# Side-chain swaps in a minibinder against a glutathione-specific gamma-glutamylcyclotransferase

The starting design was a 67-residue minibinder set against a strand of its target, the glutathione-specific gamma-glutamylcyclotransferase of a Gammaproteobacteria bacterium. Nothing was tested at the bench: all structures and effects on binding are model predictions.

Target sequence: MSEIWVFGYGSIMWNPGFRYKKKETCFIKGWERRFWQESSDHRGTSSKPGRVATIIRKKNSRCWGIAYSVAKSDEKETFQRLDGRERNGYERTETIATSSLGYSFECVTYVAGPNNRYYSEEDSVHSIARQTARARGPSGANREYIMLIIRELRRLGVYERHTEAIWKNLKDRTES

Starting binder: MNVSFGFNVSIDFGEDGDDDPEITVMVPPLKTKEQKKAAIAFLKAFLKELDEDEKEFVLSKIKELEA

Structure prediction before any mutation:
């Protein structure tokens, strides 16, 4: 009897929204967190879209997050919830997670790729910080989303330089 | 560095040539003053390798151990 693992690198880290048996601090190798998915429905609006996390393929990189084990009996409900939550260009992707304790396991995650209309590649920390400072949606301010990612990563023992640079530029900005 | 004997305390700086490496500090739950003191000394030895924001992060982990 096998269980499945769901890997979260964004809001799943603090709000999985499904039943799970255990969770593991881990990373997925060959991936990098980027705030290249525009949000017009949670952390922004159509006229002032926010930015939320996706992951991109990047050789020699790793993306830290949390994997949750899900009982086989909960699998259908879990993926129904995740598919409904991860709309707007996110697709299920299988990969390998490595625990902070050193062992590896197969997991499922959701990736918003370049073929979706909400994908907005942006390498400038300053530009991302400016956009997120101005955006607010039904789930709250986009800056709160960034702060929560920072909080979770730091709690896991991770200082992610790119994300920290965004937060540093963002936290002192006014919303308007 | 990764040390494994009941408790695993590590700090990892990423590799040269990474565009945007992360720093990780992994400290298991520690129960005795001696374990905490050893972990604090270990983490302090790396502070000179860090910029000010990275120092703040590692110092916050040291502060958790001191509480």
């Amino acid at each position: 009897m096998s269980e499945i693992w769901v890997f979260g690198y964004g809001s799943i880290m603090w709000n999985p929204g499904f039943r799970y048996k255990k969770k593991e601090t881990c990373f997925i190798k060959g991936w990098e967190r980027r705030f290249w998915q525009e949000s017009s429905d949670h952390r922004g609006t159509s006229s002032k879209p926010g930015r939320v996390a996706t992951i991109i393929r990047k050789k020699n990189s790793r993306c830290w997050g949390i994997a949750y084990s899900v009982a086989k009996s909960d699998e259908k409900e879990t993926f129904q919830r995740l598919d409904g939550r991860e709309r707007n260009g996110y697709e299920r992707t299988e990969t390998i997670a490595t625990s902070s304790l050193g062992y590896s396991f197969e997991c499922v995650t959701y990736v918003a790729g370049p073929n979706n209309r909400y994908y907005s590649e942006e390498d400038s920390v300053h530009s991302i910080a400016r956009q997120t400072a101005r955006a607010r949606g039904p789930s709250g301010a986009n800056r709160e989303y960034i702060m929560l990612i920072i909080r979770e990563l730091r709690r896991l023992g991770v200082y992610e330089r790119h994300t920290e640079a965004i937060w540093k530029n963002l936290k002192d900005r006014t919303e308007s | 560095m990764n040390v494994s004997f009941g408790f695993n305390v590590s700090i990892d700086f990423g590799e040269d040539g990474d565009d945007d490496p992360e720093i990780t500090v992994m400290v298991p739950p520690l129960k005795t003053k001696e374990q905490k003191k050893a972990a604090i000394a270990f983490l302090k030895a790396f502070l000179k390798e860090l910029d000010e924001d990275e120092k703040e992060f590692v110092l916050s982990k040291i502060k958790e151990l001191e509480a």

The binder's third strand paired with the target through backbone hydrogen bonds, Ile23 to Tyr159 and Val25 to Gly157. Binder Glu22, Thr24 and Met26 lay against target Trp64. From the binder's second helix, Phe57 covered target Arg154 and Gly157 to Tyr159, while Asp53 and Glu54 formed salt bridges with target Lys168 and Arg161, respectively. Each step altered the best design so far and was compared with it.

## Asp19 to His and Val25 to Ile

These swaps left predicted affinity about the same and were not kept. In the loop before the third strand, His19 exchanged a salt bridge with target Lys58 for packing against Asn60 and Ser61. Ile25 preserved the bond to target Gly157, which needs only backbone atoms.

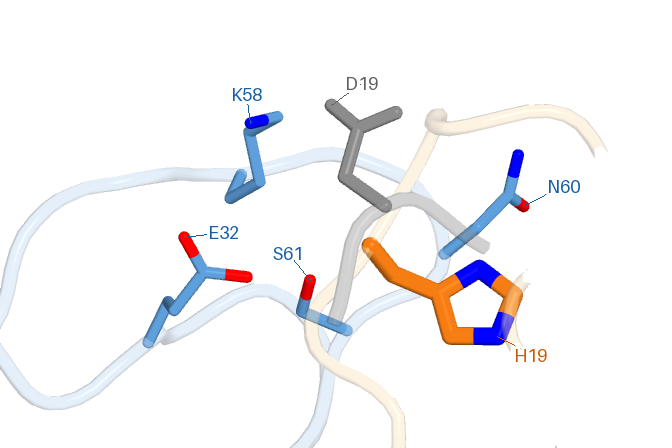
Asp19 to His near target Glu32, Lys58, Asn60 and Ser61, with the old side chain gray, the new one orange and target residues blue. Each close-up shows one of several predicted models, with close polar atoms joined by dashes; some don't hold up in repeat predictions, and the text doesn't count them.

## Asp20 to Ser

By the model, serine at this loop position made binding neither more nor less likely. Asp20 had rested against target Arg161, whereas Ser20 hydrogen-bonded to it through the backbone. Binder Asp19 lost its salt bridge to target Lys58, perhaps offsetting any gain. Aspartate stayed.

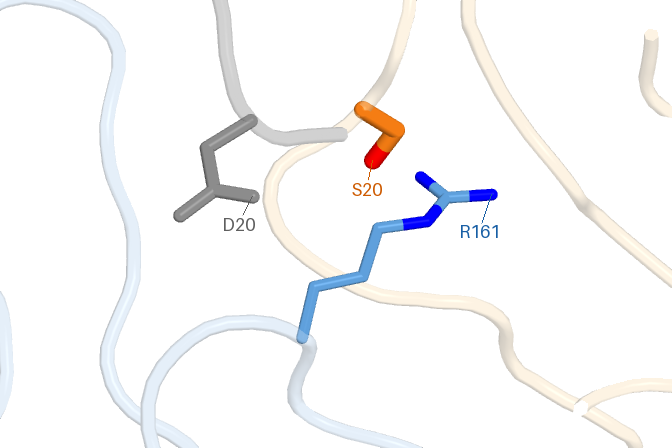
Asp20 to Ser beside target Arg161, with the old binder laid onto the new pose.

## Glu54 to Met

This swap was predicted to destabilize the complex severely and was discarded. Glu54 had reached from the helix to lie against target Tyr159 and pair with Arg161. With methionine, the model could not place the binder reliably. Methionine is similarly long but uncharged, suggesting that the carboxylate helped anchor the helix.

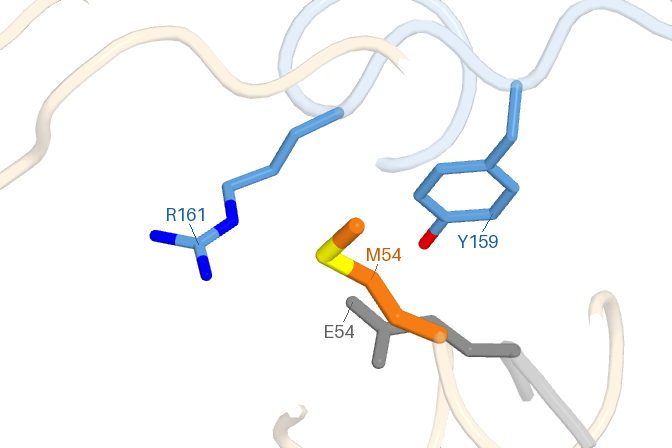
Glu54 to Met beside target Tyr159 and Arg161.

## Pro21 to Leu

Leucine here was expected to enhance affinity, and the variant became the best design so far. Just before the third strand, Pro21 had accepted a hydrogen bond from target Arg161. Leu21 bonded backbone to backbone with that arginine and also packed against it, while binder Phe7 gained contacts with target Phe27, Ser100 and Gly102.

Leucine can cover the aliphatic stem of arginine and, unlike proline, has a backbone NH. The backbone pairing had already appeared with proline in the first two steps without benefit, so the added packing may have mattered more.

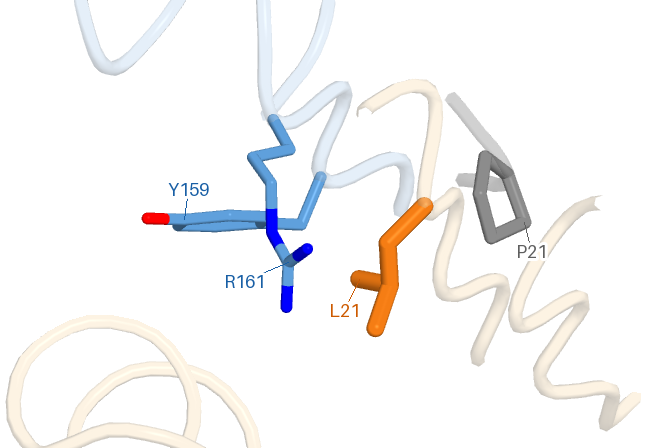
Pro21 to Leu beside target Tyr159 and Arg161.

## Glu54 to Asp and Phe57 to Met

The model rated this variant far less likely to bind and gave it no dependable pose, so it was dropped. Aspartate shortened the side chain that had reached target Arg161, and methionine removed the ring lying over target Gly157 to Tyr159. Either helix swap could have been responsible.

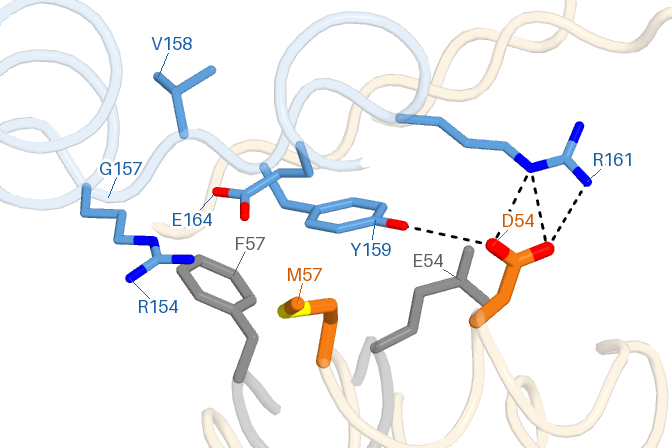
Phe57 to Met and Glu54 to Asp near target Arg154, Gly157, Val158, Tyr159, Arg161 and Glu164.

## Phe7 to Pro and Asp20 to Asn

Predicted stability hardly moved, and neither swap was retained. Pro7 gave up the loop's packing around target Phe27 and Ser100 and only grazed Arg62 and Trp64. Asp20 had by now bridged to target Arg34 and Lys58 while sitting near the like-charged Glu32. Neutral Asn20 instead hydrogen-bonded to target Glu32 and the backbone of His162, so relief from repulsion may have balanced the lost attraction.

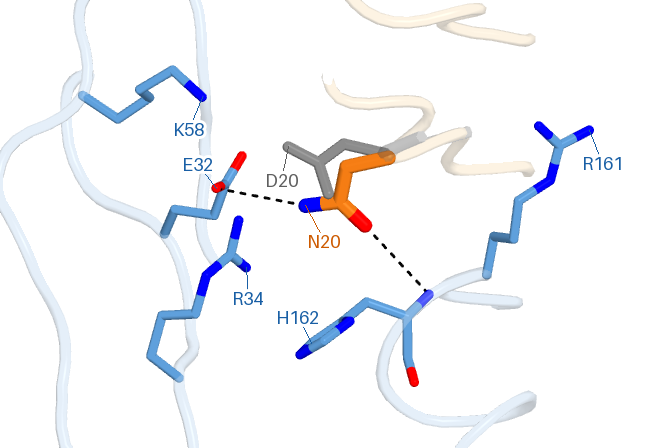
Asp20 to Asn among target Glu32, Arg34, Lys58, Arg161 and His162.

## Glu22 to Tyr and Asp53 to Trp

A large reduction in affinity was expected from this pair, which was rejected. On the strand, Tyr22 still touched and hydrogen-bonded to target Arg62 but lacked glutamate's salt bridge and its bond to Trp64. On the helix, Trp53 lay against target Lys168 and Lys171 in place of the salt bridge to Lys168. Bulky rings may suit these polar sites poorly, though their effects could not be separated.

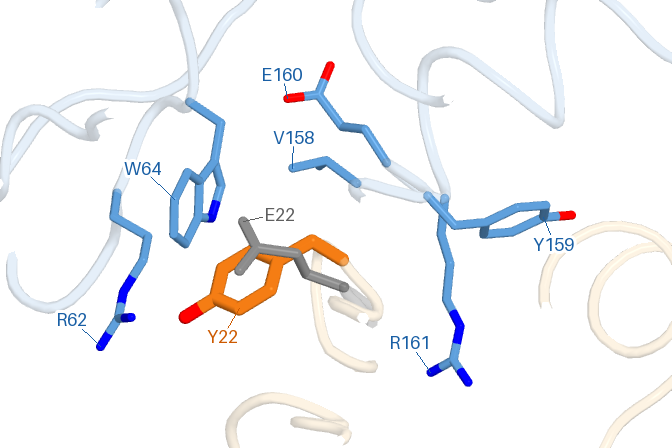
Glu22 to Tyr near target Arg62, Trp64 and Val158 to Arg161.

## Glu54 to Gln and Phe57 to Glu

Together these swaps were predicted to destabilize the complex greatly, and they were abandoned. No trustworthy arrangement of the chains emerged. Glutamine kept the length of Glu54 but not its charge for target Arg161, while Glu57 put a charge where a ring had covered target Val158 and Tyr159. Both were plausible liabilities.

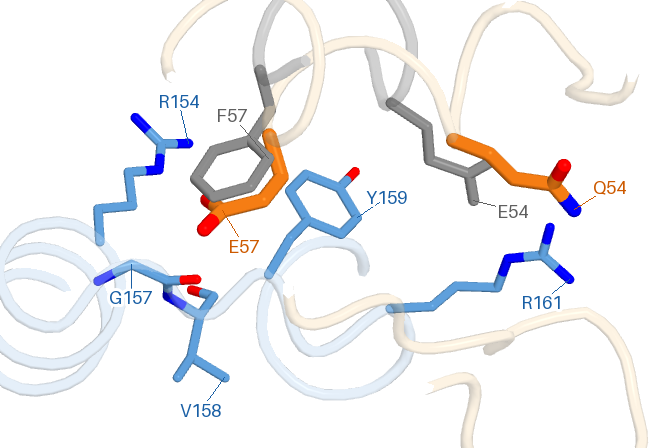
Phe57 to Glu and Glu54 to Gln near target Arg154, Gly157 to Tyr159 and Arg161, with the variant laid onto the earlier design's pose.

## Asp19 to Tyr and Met26 to Trp

Binding became much less likely by the model, which could not settle on a pose, and both swaps were set aside. In the best design so far, Asp19 paired with target Arg161, and Met26, just past the strand, nestled against target Thr25, Trp64 and Leu156. Since losing the charge at 19 had been tolerated earlier, crowding by tryptophan was a reasonable but untested explanation.

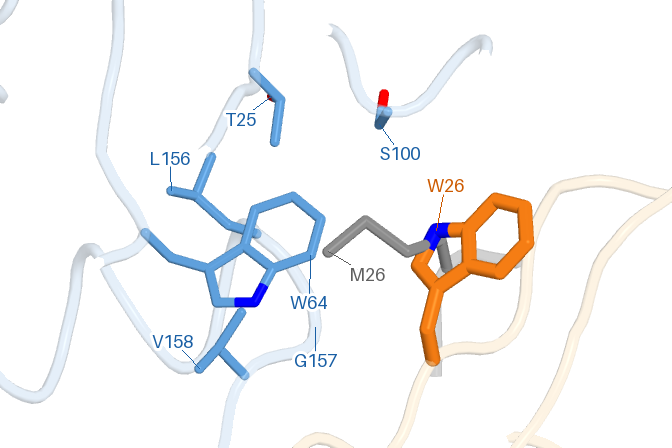
Met26 to Trp near target Thr25, Trp64, Ser100 and Leu156 to Val158, with the variant laid onto the earlier design's pose.

## Phe7 to Thr and Glu54 to Met

This combination was expected to reduce affinity sharply and was not kept. The binder shifted, and Thr7 retained only target Gly102 from the patch that phenylalanine had covered. Met54 still lay against target Tyr159 but could not pair with Arg161. Its earlier result alone made it the likelier cause.

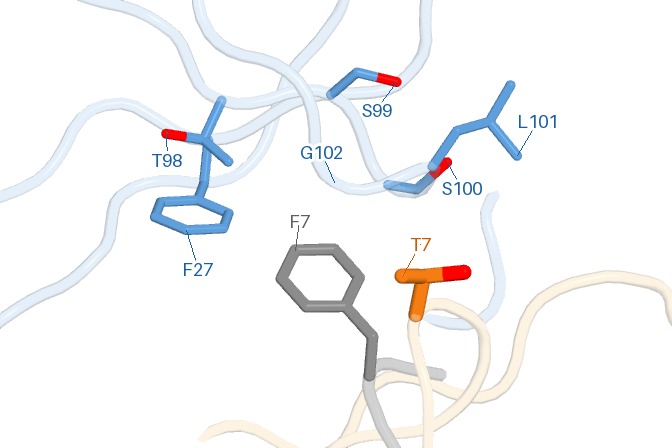
Phe7 to Thr near target Phe27 and Thr98 to Gly102.

## Asp18 to Val

Valine was predicted to destabilize the complex, so aspartate remained. Asp18 had only brushed target Lys58, and Val18 made no lasting contact. So small a difference did not explain the result, although a hydrophobic, beta-branched residue may fit this exposed loop badly.

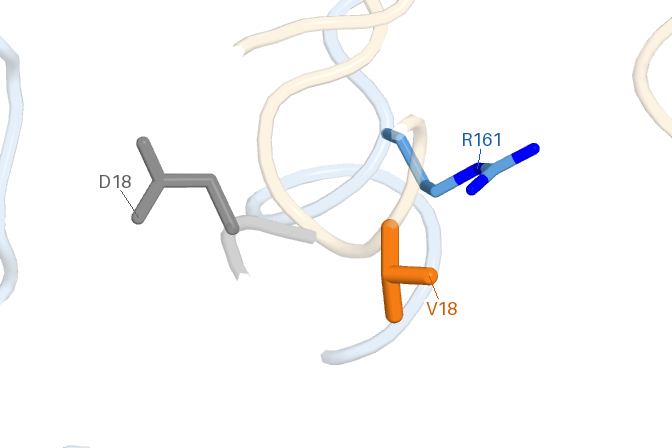
Asp18 to Val with target Arg161, the old binder laid onto the new pose.

## Glu22 to Gln and Pro29 to Glu

By the model, this variant was more likely to bind, and it became the best design so far. Glu22 had paired with target Arg62 but also sat close to the acidic Glu160. Gln22 kept the hydrogen bond to target Trp64, bonded to the backbone of Arg62 and packed against Val158. An amide can donate as well as accept hydrogen bonds and would escape that repulsion. Glu29, like the proline before it, only skirted the target loop around Leu101. The contacts pointed to glutamine, but neither swap was tried alone.

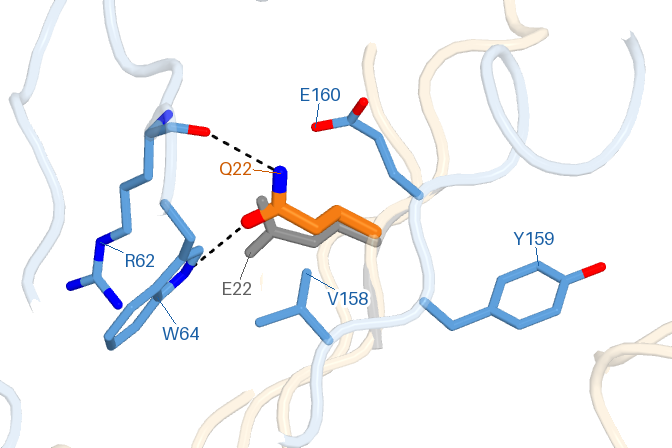
Glu22 to Gln among target Arg62, Trp64, Val158, Tyr159 and Glu160.

## Asn2 to Leu and Phe7 to Pro

The pair was expected to enhance affinity and was carried forward. In the first strand, Leu2 lightly touched target Arg62, where asparagine had made no stable contact. Phe7 had by then packed only on target Gly102, and Pro7 lost even that. Elsewhere, binder Thr24 gained packing on target Val158 and binder Phe57 lost it on Arg154. These contacts did not account for the gain, which may have arisen within the binder's own fold.

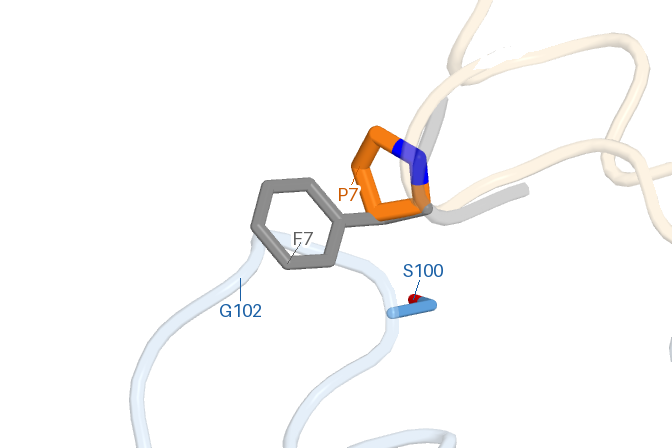
Phe7 to Pro near target Ser100 and Gly102.

## Leu21 to Gln and Asp53 to Pro

These swaps were expected to reduce affinity and were dropped. Gln21 preserved leucine's contacts with target Arg161 and added a hydrogen bond. Pro53 forfeited the salt bridge to target Lys168 and scarcely reached Tyr159, against which binder Ile23 no longer packed. Proline can also distort a helix, making it the stronger suspect.

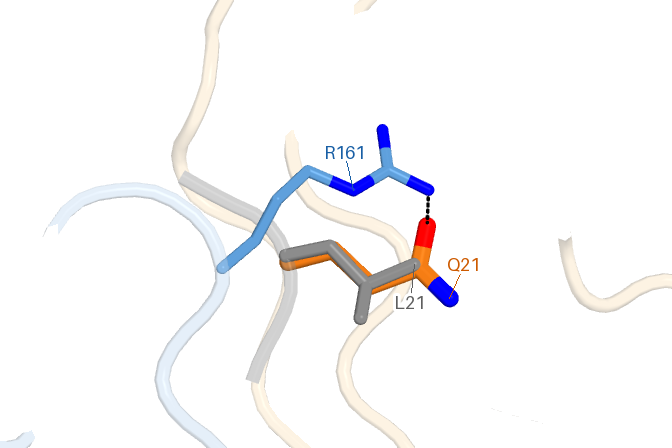
Leu21 to Gln beside target Arg161.

## Asp18 to Ser and Val25 to Ala

The complex was predicted to be about as stable as before, and the swaps were not adopted. Ser18 gave up the salt bridge that Asp18 now made with target Lys58, suggesting that this charge was dispensable. Ala25 maintained the backbone bond to target Gly157, although binder Thr24 and Met26 lost packing on target Val158 and Leu156, respectively.

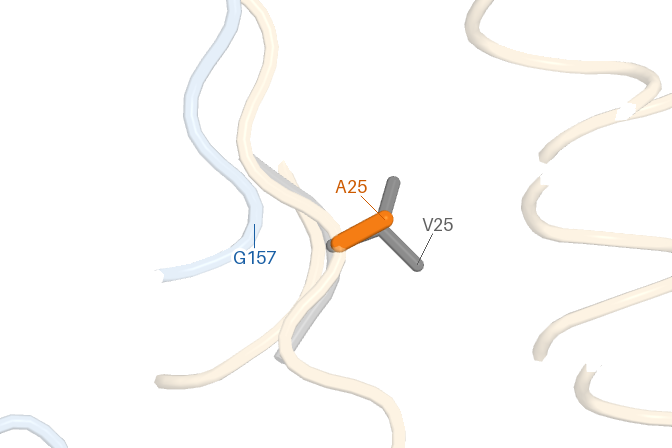
Val25 to Ala beside target Gly157.

## Leu21 to Asn and Glu54 to Asp

The model judged this variant far less likely to bind, and it was rejected. Asn21 lost leucine's packing and backbone pairing with target Arg161, though a hydrogen bond remained. Asp54 still reached target Tyr159 and Arg161, but the binder moved and its Asp20 lost the salt bridges to target Arg34 and Lys58. The shorter side chains may have drawn it into a poorer position; keeping the charge at 54 was not enough.

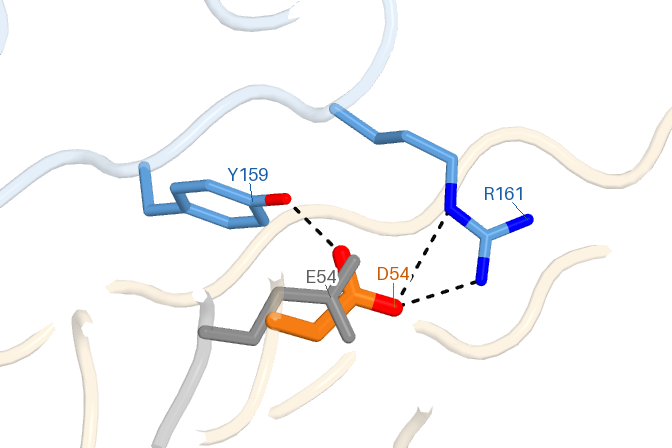
Glu54 to Asp beside target Tyr159 and Arg161.

## Asp18 to Arg and Glu54 to Tyr

Marked destabilization was predicted, and neither swap was kept. Arg18 paired with target Glu32 but placed a positive charge beside Lys58, aspartate's former partner. Tyr54 packed against target Tyr159 and Arg161 and hydrogen-bonded to the latter, without a salt bridge. The result fitted a preference for glutamate at 54, though the charge reversal could have contributed.

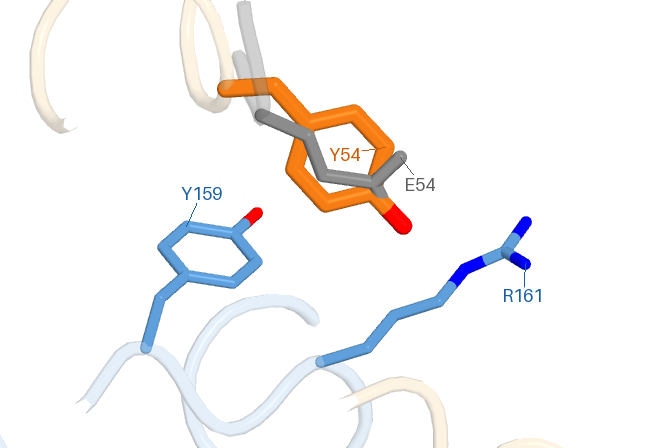
Glu54 to Tyr beside target Tyr159 and Arg161.

## Thr24 to Ile and Val25 to Leu

These strand swaps were expected to reduce affinity and were discarded. Ile24 packed on target Trp64 and Val158 as threonine had, and Leu25 kept the backbone bond to target Gly157. However, binder Gln22 lost its hydrogen bond to target Trp64, and binder Met26 its contact with target Leu156. The extra bulk may have displaced these neighbors.

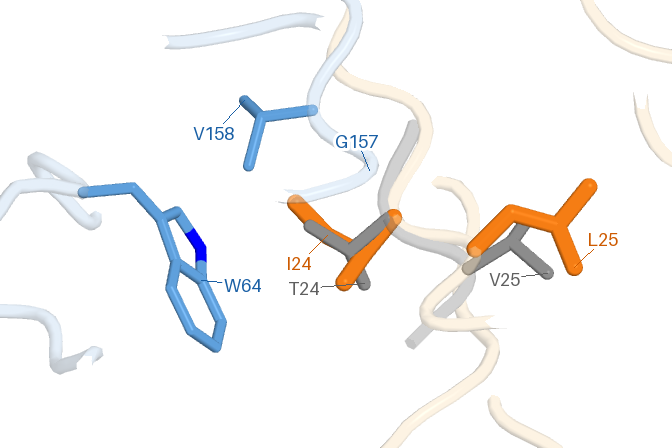
Thr24 to Ile and Val25 to Leu near target Trp64, Gly157 and Val158.

## The resulting design and what the target favors

The best design overall carried Asn2 to Leu, Phe7 to Pro, Pro21 to Leu, Glu22 to Gln and Pro29 to Glu. By the model, it was far more likely to bind than the starting design, and its interface was predicted with confidence.

Final binder: MLVSFGPNVSIDFGEDGDDDLQITVMVPELKTKEQKKAAIAFLKAFLKELDEDEKEFVLSKIKELEA

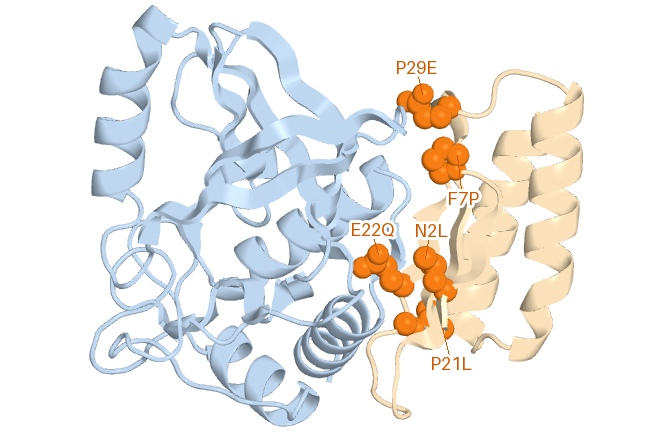
The final complex, with the target pale blue, the binder pale orange and side chains that differ from the start as orange spheres.

The predictions favored a binder whose backbone at 21, 23 and 25 paired with target Arg161, Tyr159 and Gly157. Along this stretch they favored leucine at 21 against Arg161, a neutral amide at 22 between target Arg62, Trp64 and Glu160, and threonine at 24 and methionine at 26 against Trp64. Position 25 tolerated alanine or isoleucine.

On the helix, the clearest preference was for glutamate at 54, with both the reach and the charge to meet target Arg161; every variant replacing it was predicted to be much weaker. Binder Phe57 over target Tyr159 and Asp53 opposite target Lys168 also appeared worth keeping, though neither was changed alone.

Individual charges in the binder loop at 18 to 20 seemed negotiable. The predictions argued against valine at 18 and, on the weaker evidence of paired swaps, against large aromatics at 22, 26 or 53, proline at 53, and added bulk at 24 and 25 together.